Side-chain swaps in a minibinder against an ArsR family regulator

The binder covered a largely helical, largely nonpolar surface of an ArsR family transcriptional regulator from Anaerolineae, together with the loops bordering it. The target sequence may represent a single domain of that protein.

Target: MPSQPFPAMWVRAALVAQALAHPMRLALLEAIGDQGAYVMDLVQALARPQPHISRQLAVLREAGLVTTERRGTYIHYRLAEGVPELLAALGGVAEALPPQVGSGPEGPEAGPPRRW

Starting minibinder, 67 residues: SVDWDALSDDEFRVELFARIFRALENGDDDELDRLTREGAETMARRFGYLEMIVFLAIVAFLRKRAQ

Here is the predicted structure of the unmutated complex.
């Protein structure tokens, strides 16, 4: 029997989309930034319990959005290759669209963008 | 066009990206634009604004890397 191949790129893209569509996971990616971060830095920055942070980091790691490096007794998280550019794209799209539903006087969600 | 509402949530995401990658591979910008509009509209309706923004960002990222 042939060896099992890696998932098709579109399956991976779907997994990345699910991993990114979560406010706390986006906040984690921003807090990790270009410099990386230890789990306790992220716990302090987001003010959430460590087990919750660790669970969300696991989702990001399994989607390939972060990598880890052991540094002594601590684990250092870094953004995976391409993720800074992906976050920049996310910021650009968010800036071009009306504010989210419930974030002010604008009311319910805006429709899809017209320039696609 | 595809009946996106007939698909389960997981099937929809996988099928949408499969067609986007095919359009990218074929250099079919008209198809890519159509998939993006339909996909964004469906994402917003089924999953909400954040999911739509994330989808659009991924498409923009993929289009840039295909250049």
């Amino acid at each position: 029997m042939p060896s099992q191949p890696f998932p098709a790129m579109w399956v991976r893209a779907a997994l990345v989309a699910q991993a990114l569509a979560h406010p706390m996971r986006l906040a984690l990616l921003e807090a990790i930034g270009d410099q990386g971060a230890y789990v306790m830095d992220l716990v302090q920055a987001l003010a959430r319990p460590q087990p919750h942070i660790s669970r969300q980091l696991a989702v990001l790691r399994e989607a390939g959005l972060v990598t880890t490096e052991r540094r002594g007794t601590y684990i250092h998280y870094r953004l995976a290759e391409g993720v800074p550019e992906l976050l920049a794209a996310l910021g650009g799209v968010a800036e071009a669209l009306p504010p989210q539903v419930g974030s002010g006087p604008e009311g319910p969600e805006a429709g899809p963008p017209r320039r696609w | 066009s595809v009946d996106w509402d007939a698909l389960s949530d997981d099937e929809f995401r996988v099928e949408l990206f499969a067609r986007i990658f095919r359009a990218l591979e074929n250099g079919d910008d008209d198809e890519l634009d159509r998939l993006t509009r339909e996909g964004a509209e469906t994402m917003a309706r089924r999953f909400g604004y954040l999911e739509m923004i994330v989808f659009l960002a991924i498409v923009a990222f993929l289009r840039k890397r295909a250049q």

All structures and binding outcomes described here were computational predictions, and none was measured. The binder faced the target with its first and third helices. Each design applied one or more swaps to the running best, initially the starting sequence, and was compared with it.

Design 1, I53A, underperformed the running best by a wide margin in silico. Ile53, in binder helix 3, had rested against target Leu90, Val93, Ala94 and Leu97, and the alanine variant could not be placed reliably on the target. Shortening the side chain to a methyl group probably cost packing that the rest of this particular sequence could not make up.

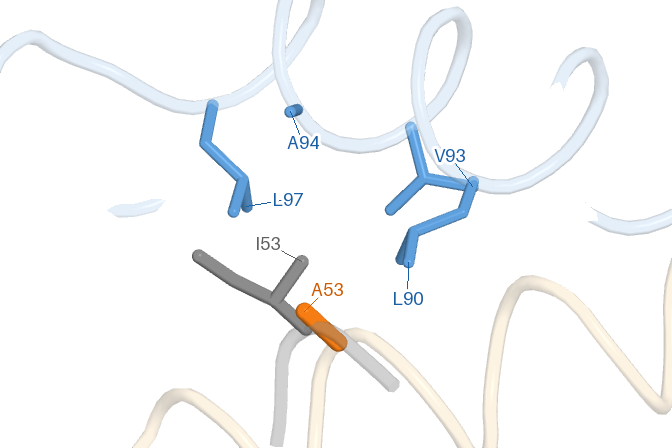
I53A is shown with target Leu90, Val93, Ala94 and Leu97, with the old side chain in gray, the new one in orange and target residues in blue. The close-ups each come from a single predicted structure, whose polar contacts are dashed; the text counts only contacts that most of the models share.

Design 2 introduced F61K and fell far behind in silico. The Phe61 ring in binder helix 3 had lain against target Gly82, Glu85 and Leu86. Lysine might in principle pair with the glutamate, but no dependable complex emerged, suggesting that a broad nonpolar face suited the site better than a flexible, charged chain.

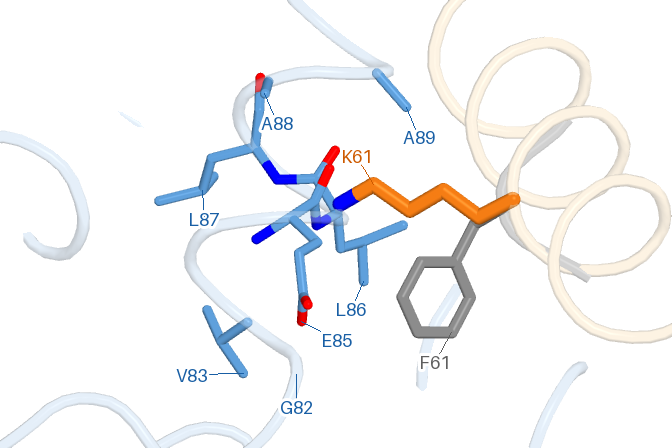
F61K, overlaid on the earlier design's pose, is shown near target Gly82, Glu85 and Leu86.

With F21L, design 3 underperformed heavily in silico. Phe21 of binder helix 1 had contacted target Met9, Trp10 and Ala13, whereas the variant's position was uncertain. Leucine is also hydrophobic, so the loss probably reflected the size and flat shape of the ring, which suit a tryptophan neighbor.

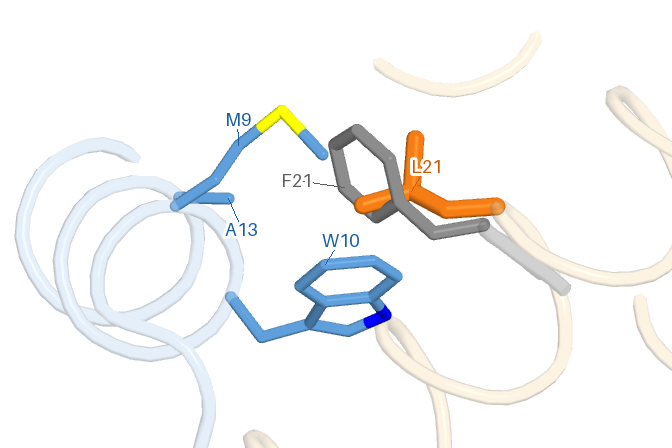
F21L is shown with target Met9, Trp10 and Ala13.

Design 4 combined D33R and I58S, and it fared much worse in silico. Asp33, in binder helix 2, had made no consistent target contact, while Ile58 in helix 3 had covered target Val16 and Ala17. No reliable binding mode was found. A small polar serine on that nonpolar patch was a plausible cause, although the charge reversal at position 33 could also have contributed.

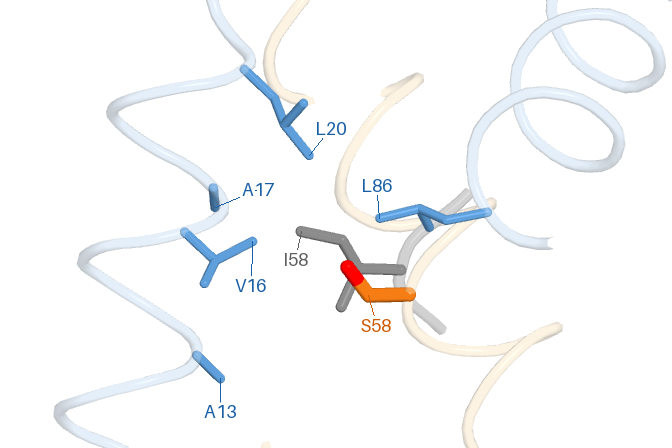
I58S is shown near target Ala13, Val16, Ala17, Leu20 and Leu86.

A18N and R65Q together made design 5, which strongly underperformed in silico. Binder Ala18 in helix 1 had sat against target Trp10, and Arg65 near the end of helix 3 had formed salt bridges with target Glu81 and Glu85. The variant lacked a credible placement. Asparagine may have crowded the tryptophan, and neutral glutamine cannot form salt bridges, but the two effects were not separated.

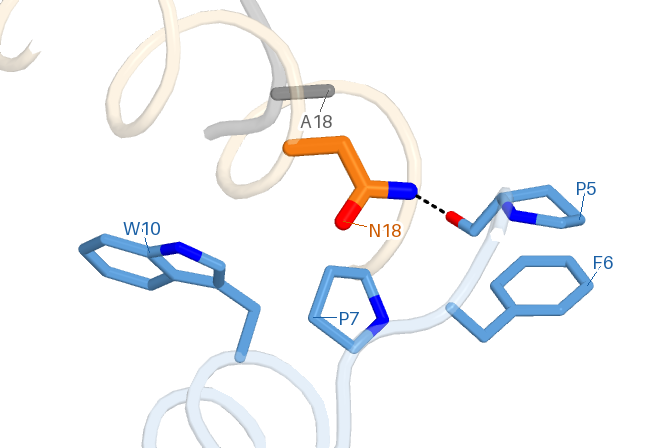
A18N is shown near target Pro5, Phe6, Pro7 and Trp10.

Design 6, carrying I53M and I58Y, also ranked far below the running best in silico. Both isoleucines had supplied nonpolar contacts from binder helix 3, the first around target Leu90 and Val93 and the second at target Val16 and Ala17. The new complex was poorly defined. Tyrosine may have been too bulky, or methionine too flexible, and either swap could have been responsible.

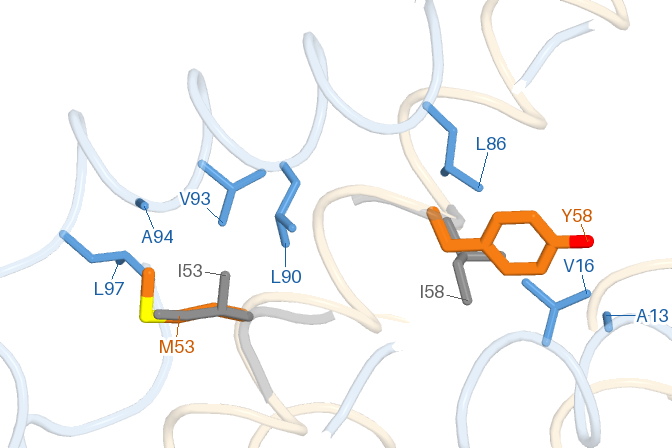
I53M and I58Y, overlaid on the earlier design's pose, are shown near target Val16, Leu86, Leu90, Val93 and Leu97.

Design 7 paired L50P with R65G and underperformed by a large margin in silico. Binder Leu50, early in helix 3, had nestled against target Ala21, His22, Pro23 and Leu26, while binder Arg65 had engaged the two target glutamates. No trustworthy arrangement was predicted. The swaps removed a sizable nonpolar side chain and a positive charge, and both new residues tend to destabilize helices, leaving several possible causes.

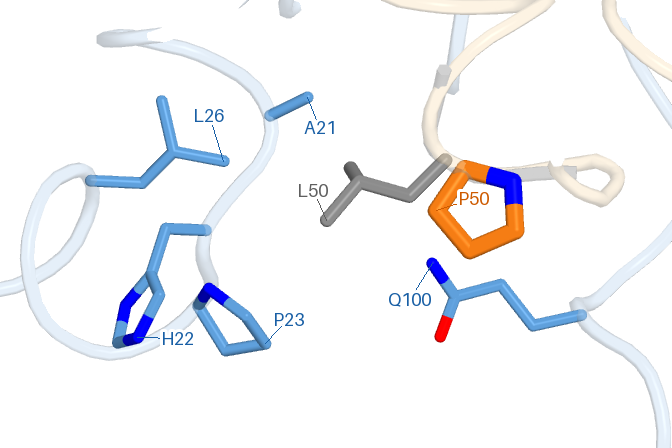
L50P, overlaid on the earlier design's pose, is shown near target Ala21, His22, Pro23 and Leu26.

The single swap E51S put design 8 far behind in silico. Glu51 in binder helix 3 had touched only target Ala21, yet the serine variant could not be positioned with confidence. That modest contact did not explain so large a loss. Serine's weaker preference for helices was one possibility.

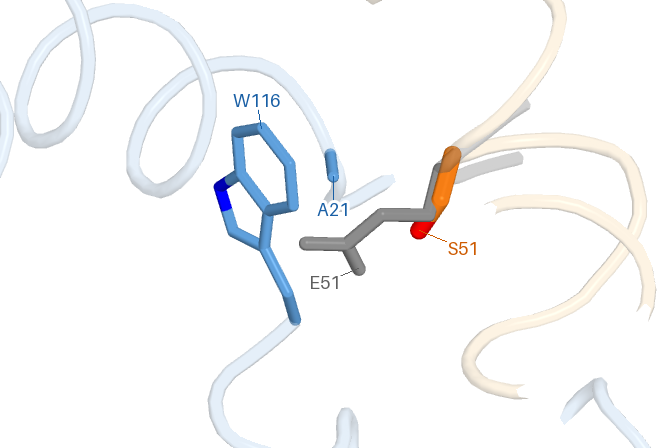
E51S is shown near target Ala21 and Trp116.

Design 9, Y49F, underperformed sharply in silico. Tyr49, at the start of binder helix 3, had leaned on target Leu97 and Gln100 and formed a hydrogen bond with the backbone of target Pro98. The variant had no well-defined placement. Phenylalanine retains the ring and lacks only the hydroxyl, which pointed to the hydrogen bond as the important feature.

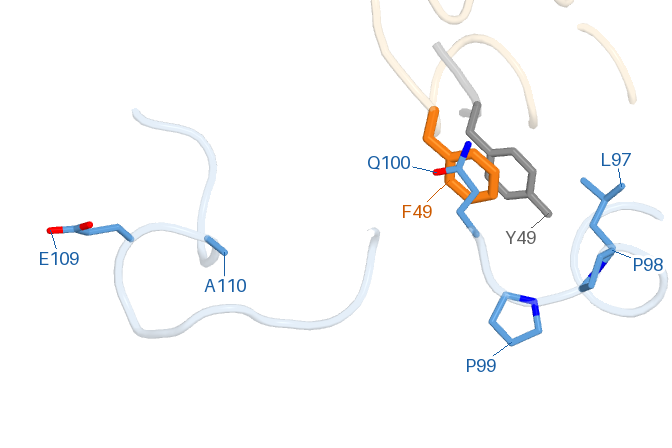
Y49F is shown with the target loop residues Leu97, Pro98, Pro99 and Gln100.

Design 10 made the swap F17L and did much worse than the running best in silico. Phe17 of binder helix 1 had spanned target Trp10, Ala13, Ala14 and Ala17, and leucine yielded no convincing complex. Small alanines leave a shallow surface that an aromatic ring can cover, and leucine probably covered too little of it.

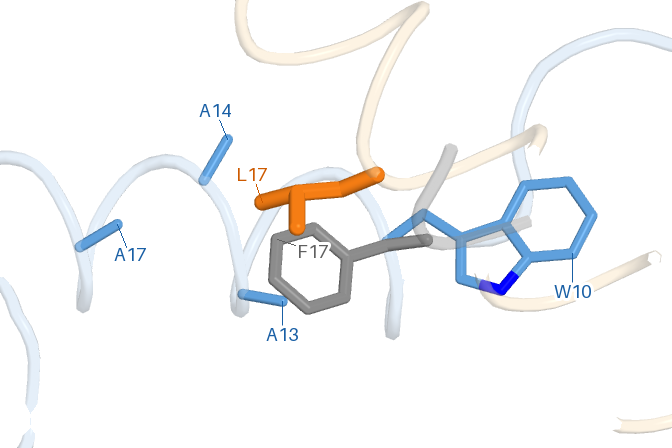
F17L is shown with target Trp10, Ala13, Ala14 and Ala17.

In design 11, Y49F was joined by L56N, and the pair underperformed severely in silico. Binder Tyr49 had provided the hydrogen bond to target Pro98, and Leu56 in binder helix 3 had contacted target Val93 and Trp116. The variant's placement was again unreliable. Polar asparagine seemed a poor match for those partners, but Y49F alone had already caused a large loss, so the cost of L56N remained unknown.

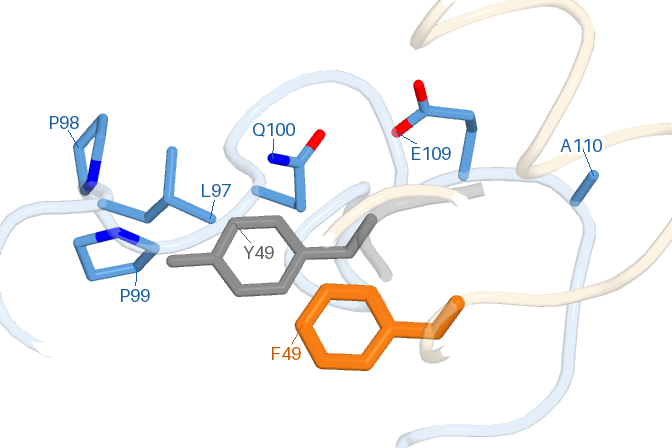
Y49F is shown near target Leu97, Pro98, Pro99 and Gln100.

Design 12, A60E, outperformed the running best in silico. Ala60 in binder helix 3 had made no persistent target contact, and the glutamate only grazed target Ala89. So light a contact did not account for the gain, which may have been indirect, since glutamate is well suited to an exposed helical position. A60E was carried forward in the new running best.

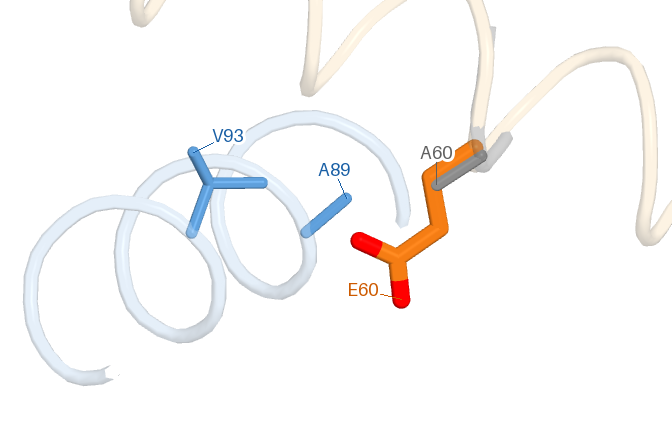
A60E is shown near target Ala89 and Val93.

E51P, in design 13, greatly underperformed the updated running best in silico. Binder Glu51 had again lain against target Ala21, and the proline variant found no dependable position. Proline lacks a backbone amide hydrogen and can distort a helix. Together with E51S, this suggested that glutamate helped to shape the start of helix 3, although the contacts could not establish that.

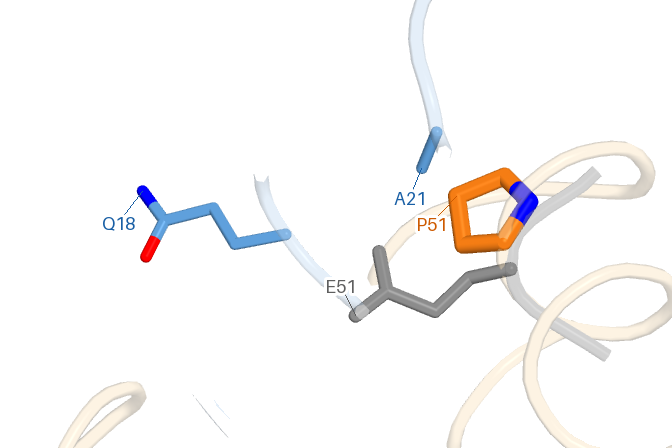
E51P is shown near target Gln18 and Ala21.

Design 14 combined I53F with A57R and trailed far behind in silico. In binder helix 3, Ile53 had been touching target Val93 and Leu97, and Ala57 had fitted against target Ala89 and Leu90. No reliable complex was obtained. Both swaps added bulk where the helices approached closely, and arginine also brought charge to a nonpolar site, but neither was tested alone.

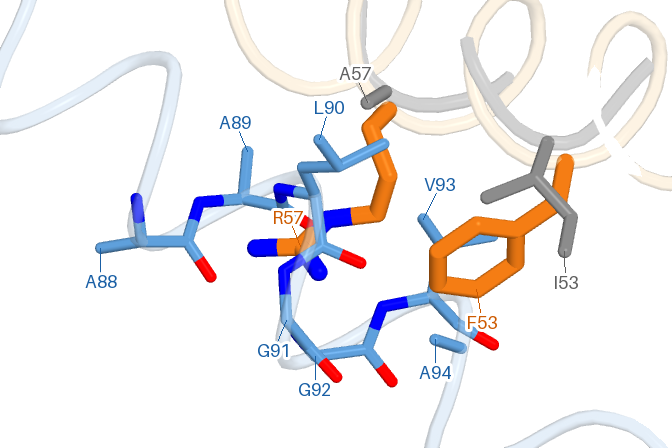
I53F and A57R, overlaid on the earlier design's pose, are shown near target Ala89, Leu90, Val93 and Ala94.

With Y49R, design 15 outperformed the running best in silico. Like the tyrosine it replaced, binder Arg49 lay against target Leu97 and Gln100 and hydrogen-bonded to the backbone of target Pro98. Tyrosine and arginine can both donate a hydrogen bond to a backbone carbonyl, whereas phenylalanine cannot, so the site appeared to need a long donor more than a ring. The unchanged contacts did not show why arginine did better. The running best now carried Y49R and A60E.

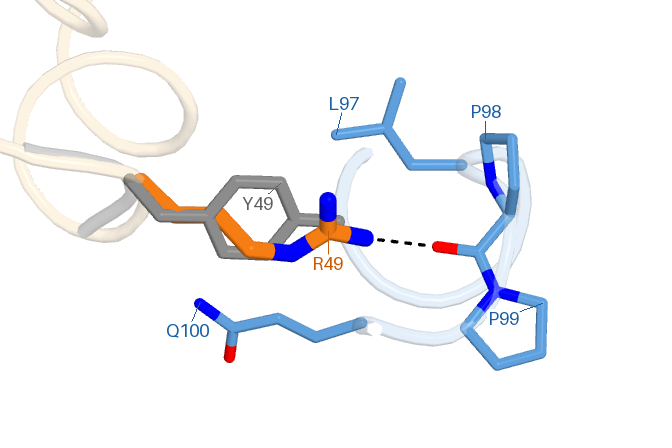
Y49R is shown with target Leu97, Pro98, Pro99 and Gln100.

Design 16, V54F, underperformed that running best by a wide margin in silico. Val54 of binder helix 3 had been tucked among target Ala17, Leu20, Ala21 and Leu90, and the variant could not be placed with any certainty. This site, where separate stretches of the target met, probably had too little room for a phenyl ring.

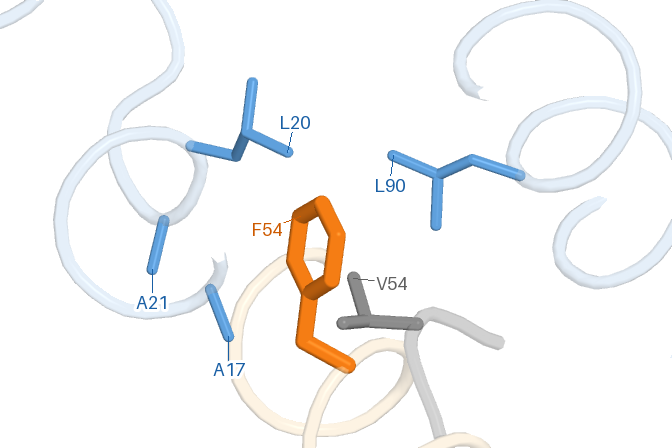
V54F is shown with target Ala17, Leu20, Ala21 and Leu90.

Design 17 brought together R13Y and I53A, and it outperformed the running best in silico. Arg13 in binder helix 1 had only brushed target Ala14 and Gln18, whereas tyrosine settled against both and reached target Ala17. Binder Ile53 had contacted target Val93, Ala94 and Leu97; alanine made only faint contact with target Leu90, Val93 and Leu97, while binder Met52 newly met Leu97. The added packing may have offset the smaller side chain, which had been so costly in design 1. However, R13Y was never tested alone and the background now included Y49R and A60E, so neither swap could be given the credit. Both were kept.

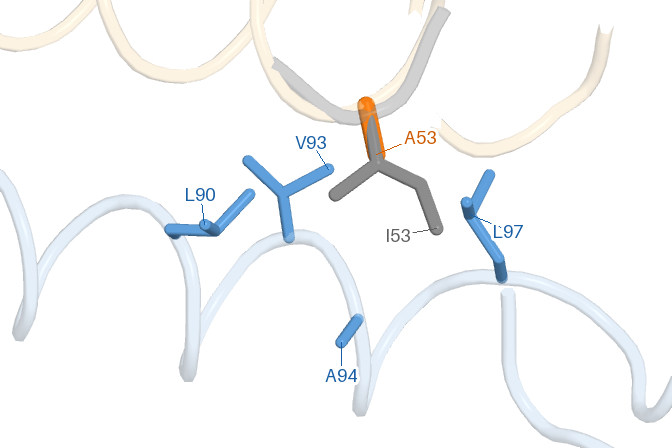
I53A is shown with target Leu90, Val93, Ala94 and Leu97.

Design 17 was the best overall, differing from the start by R13Y, Y49R, I53A and A60E. It far outperformed the starting design in silico, and its interface was predicted with confidence.

Final minibinder: SVDWDALSDDEFYVELFARIFRALENGDDDELDRLTREGAETMARRFGRLEMAVFLAIVEFLRKRAQ

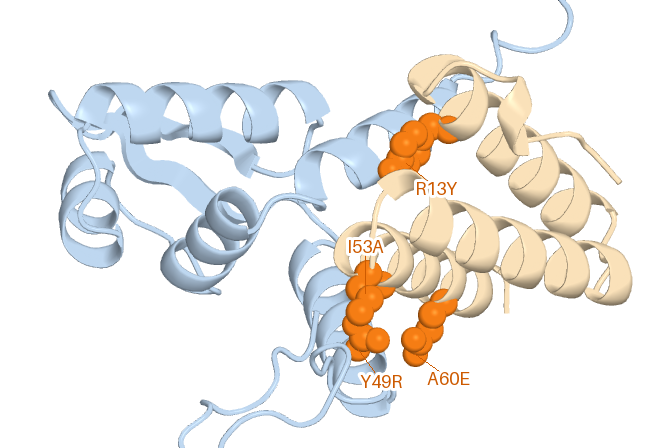
The whole final complex is shown with the target in pale blue, the binder in pale orange and the side chains that differ from the start as orange spheres.

Overall, the predictions favored a closely fitted nonpolar interface with polar anchors at either end of binder helix 3. On helix 1, they favored aromatic rings at Phe17 and Phe21 over the target surface around Trp10 and Ala13, with Tyr13 extending the coverage and a small Ala18 beside the tryptophan. On helix 3, they favored a compact Val54 and a broad Phe61 ring against target Leu86. Binder Leu50, Met52, Leu56, Ala57 and Ile58 completed the nonpolar face, although their individual contributions were not isolated. The preferred anchors were a long hydrogen-bond donor at position 49, best as arginine, for the target Pro98 backbone and, less certainly, Arg65 for target Glu81 and Glu85. Glutamate was preferred at binder positions 51 and 60 for reasons the contacts left open.

The predictions argued against leucine at binder positions 17 and 21, phenylalanine at 49 or 54, lysine at 61, and serine or proline at 51. Position 53 depended on context: alanine was costly in the starting sequence and was accommodated only alongside Tyr13, Arg49 and Glu60.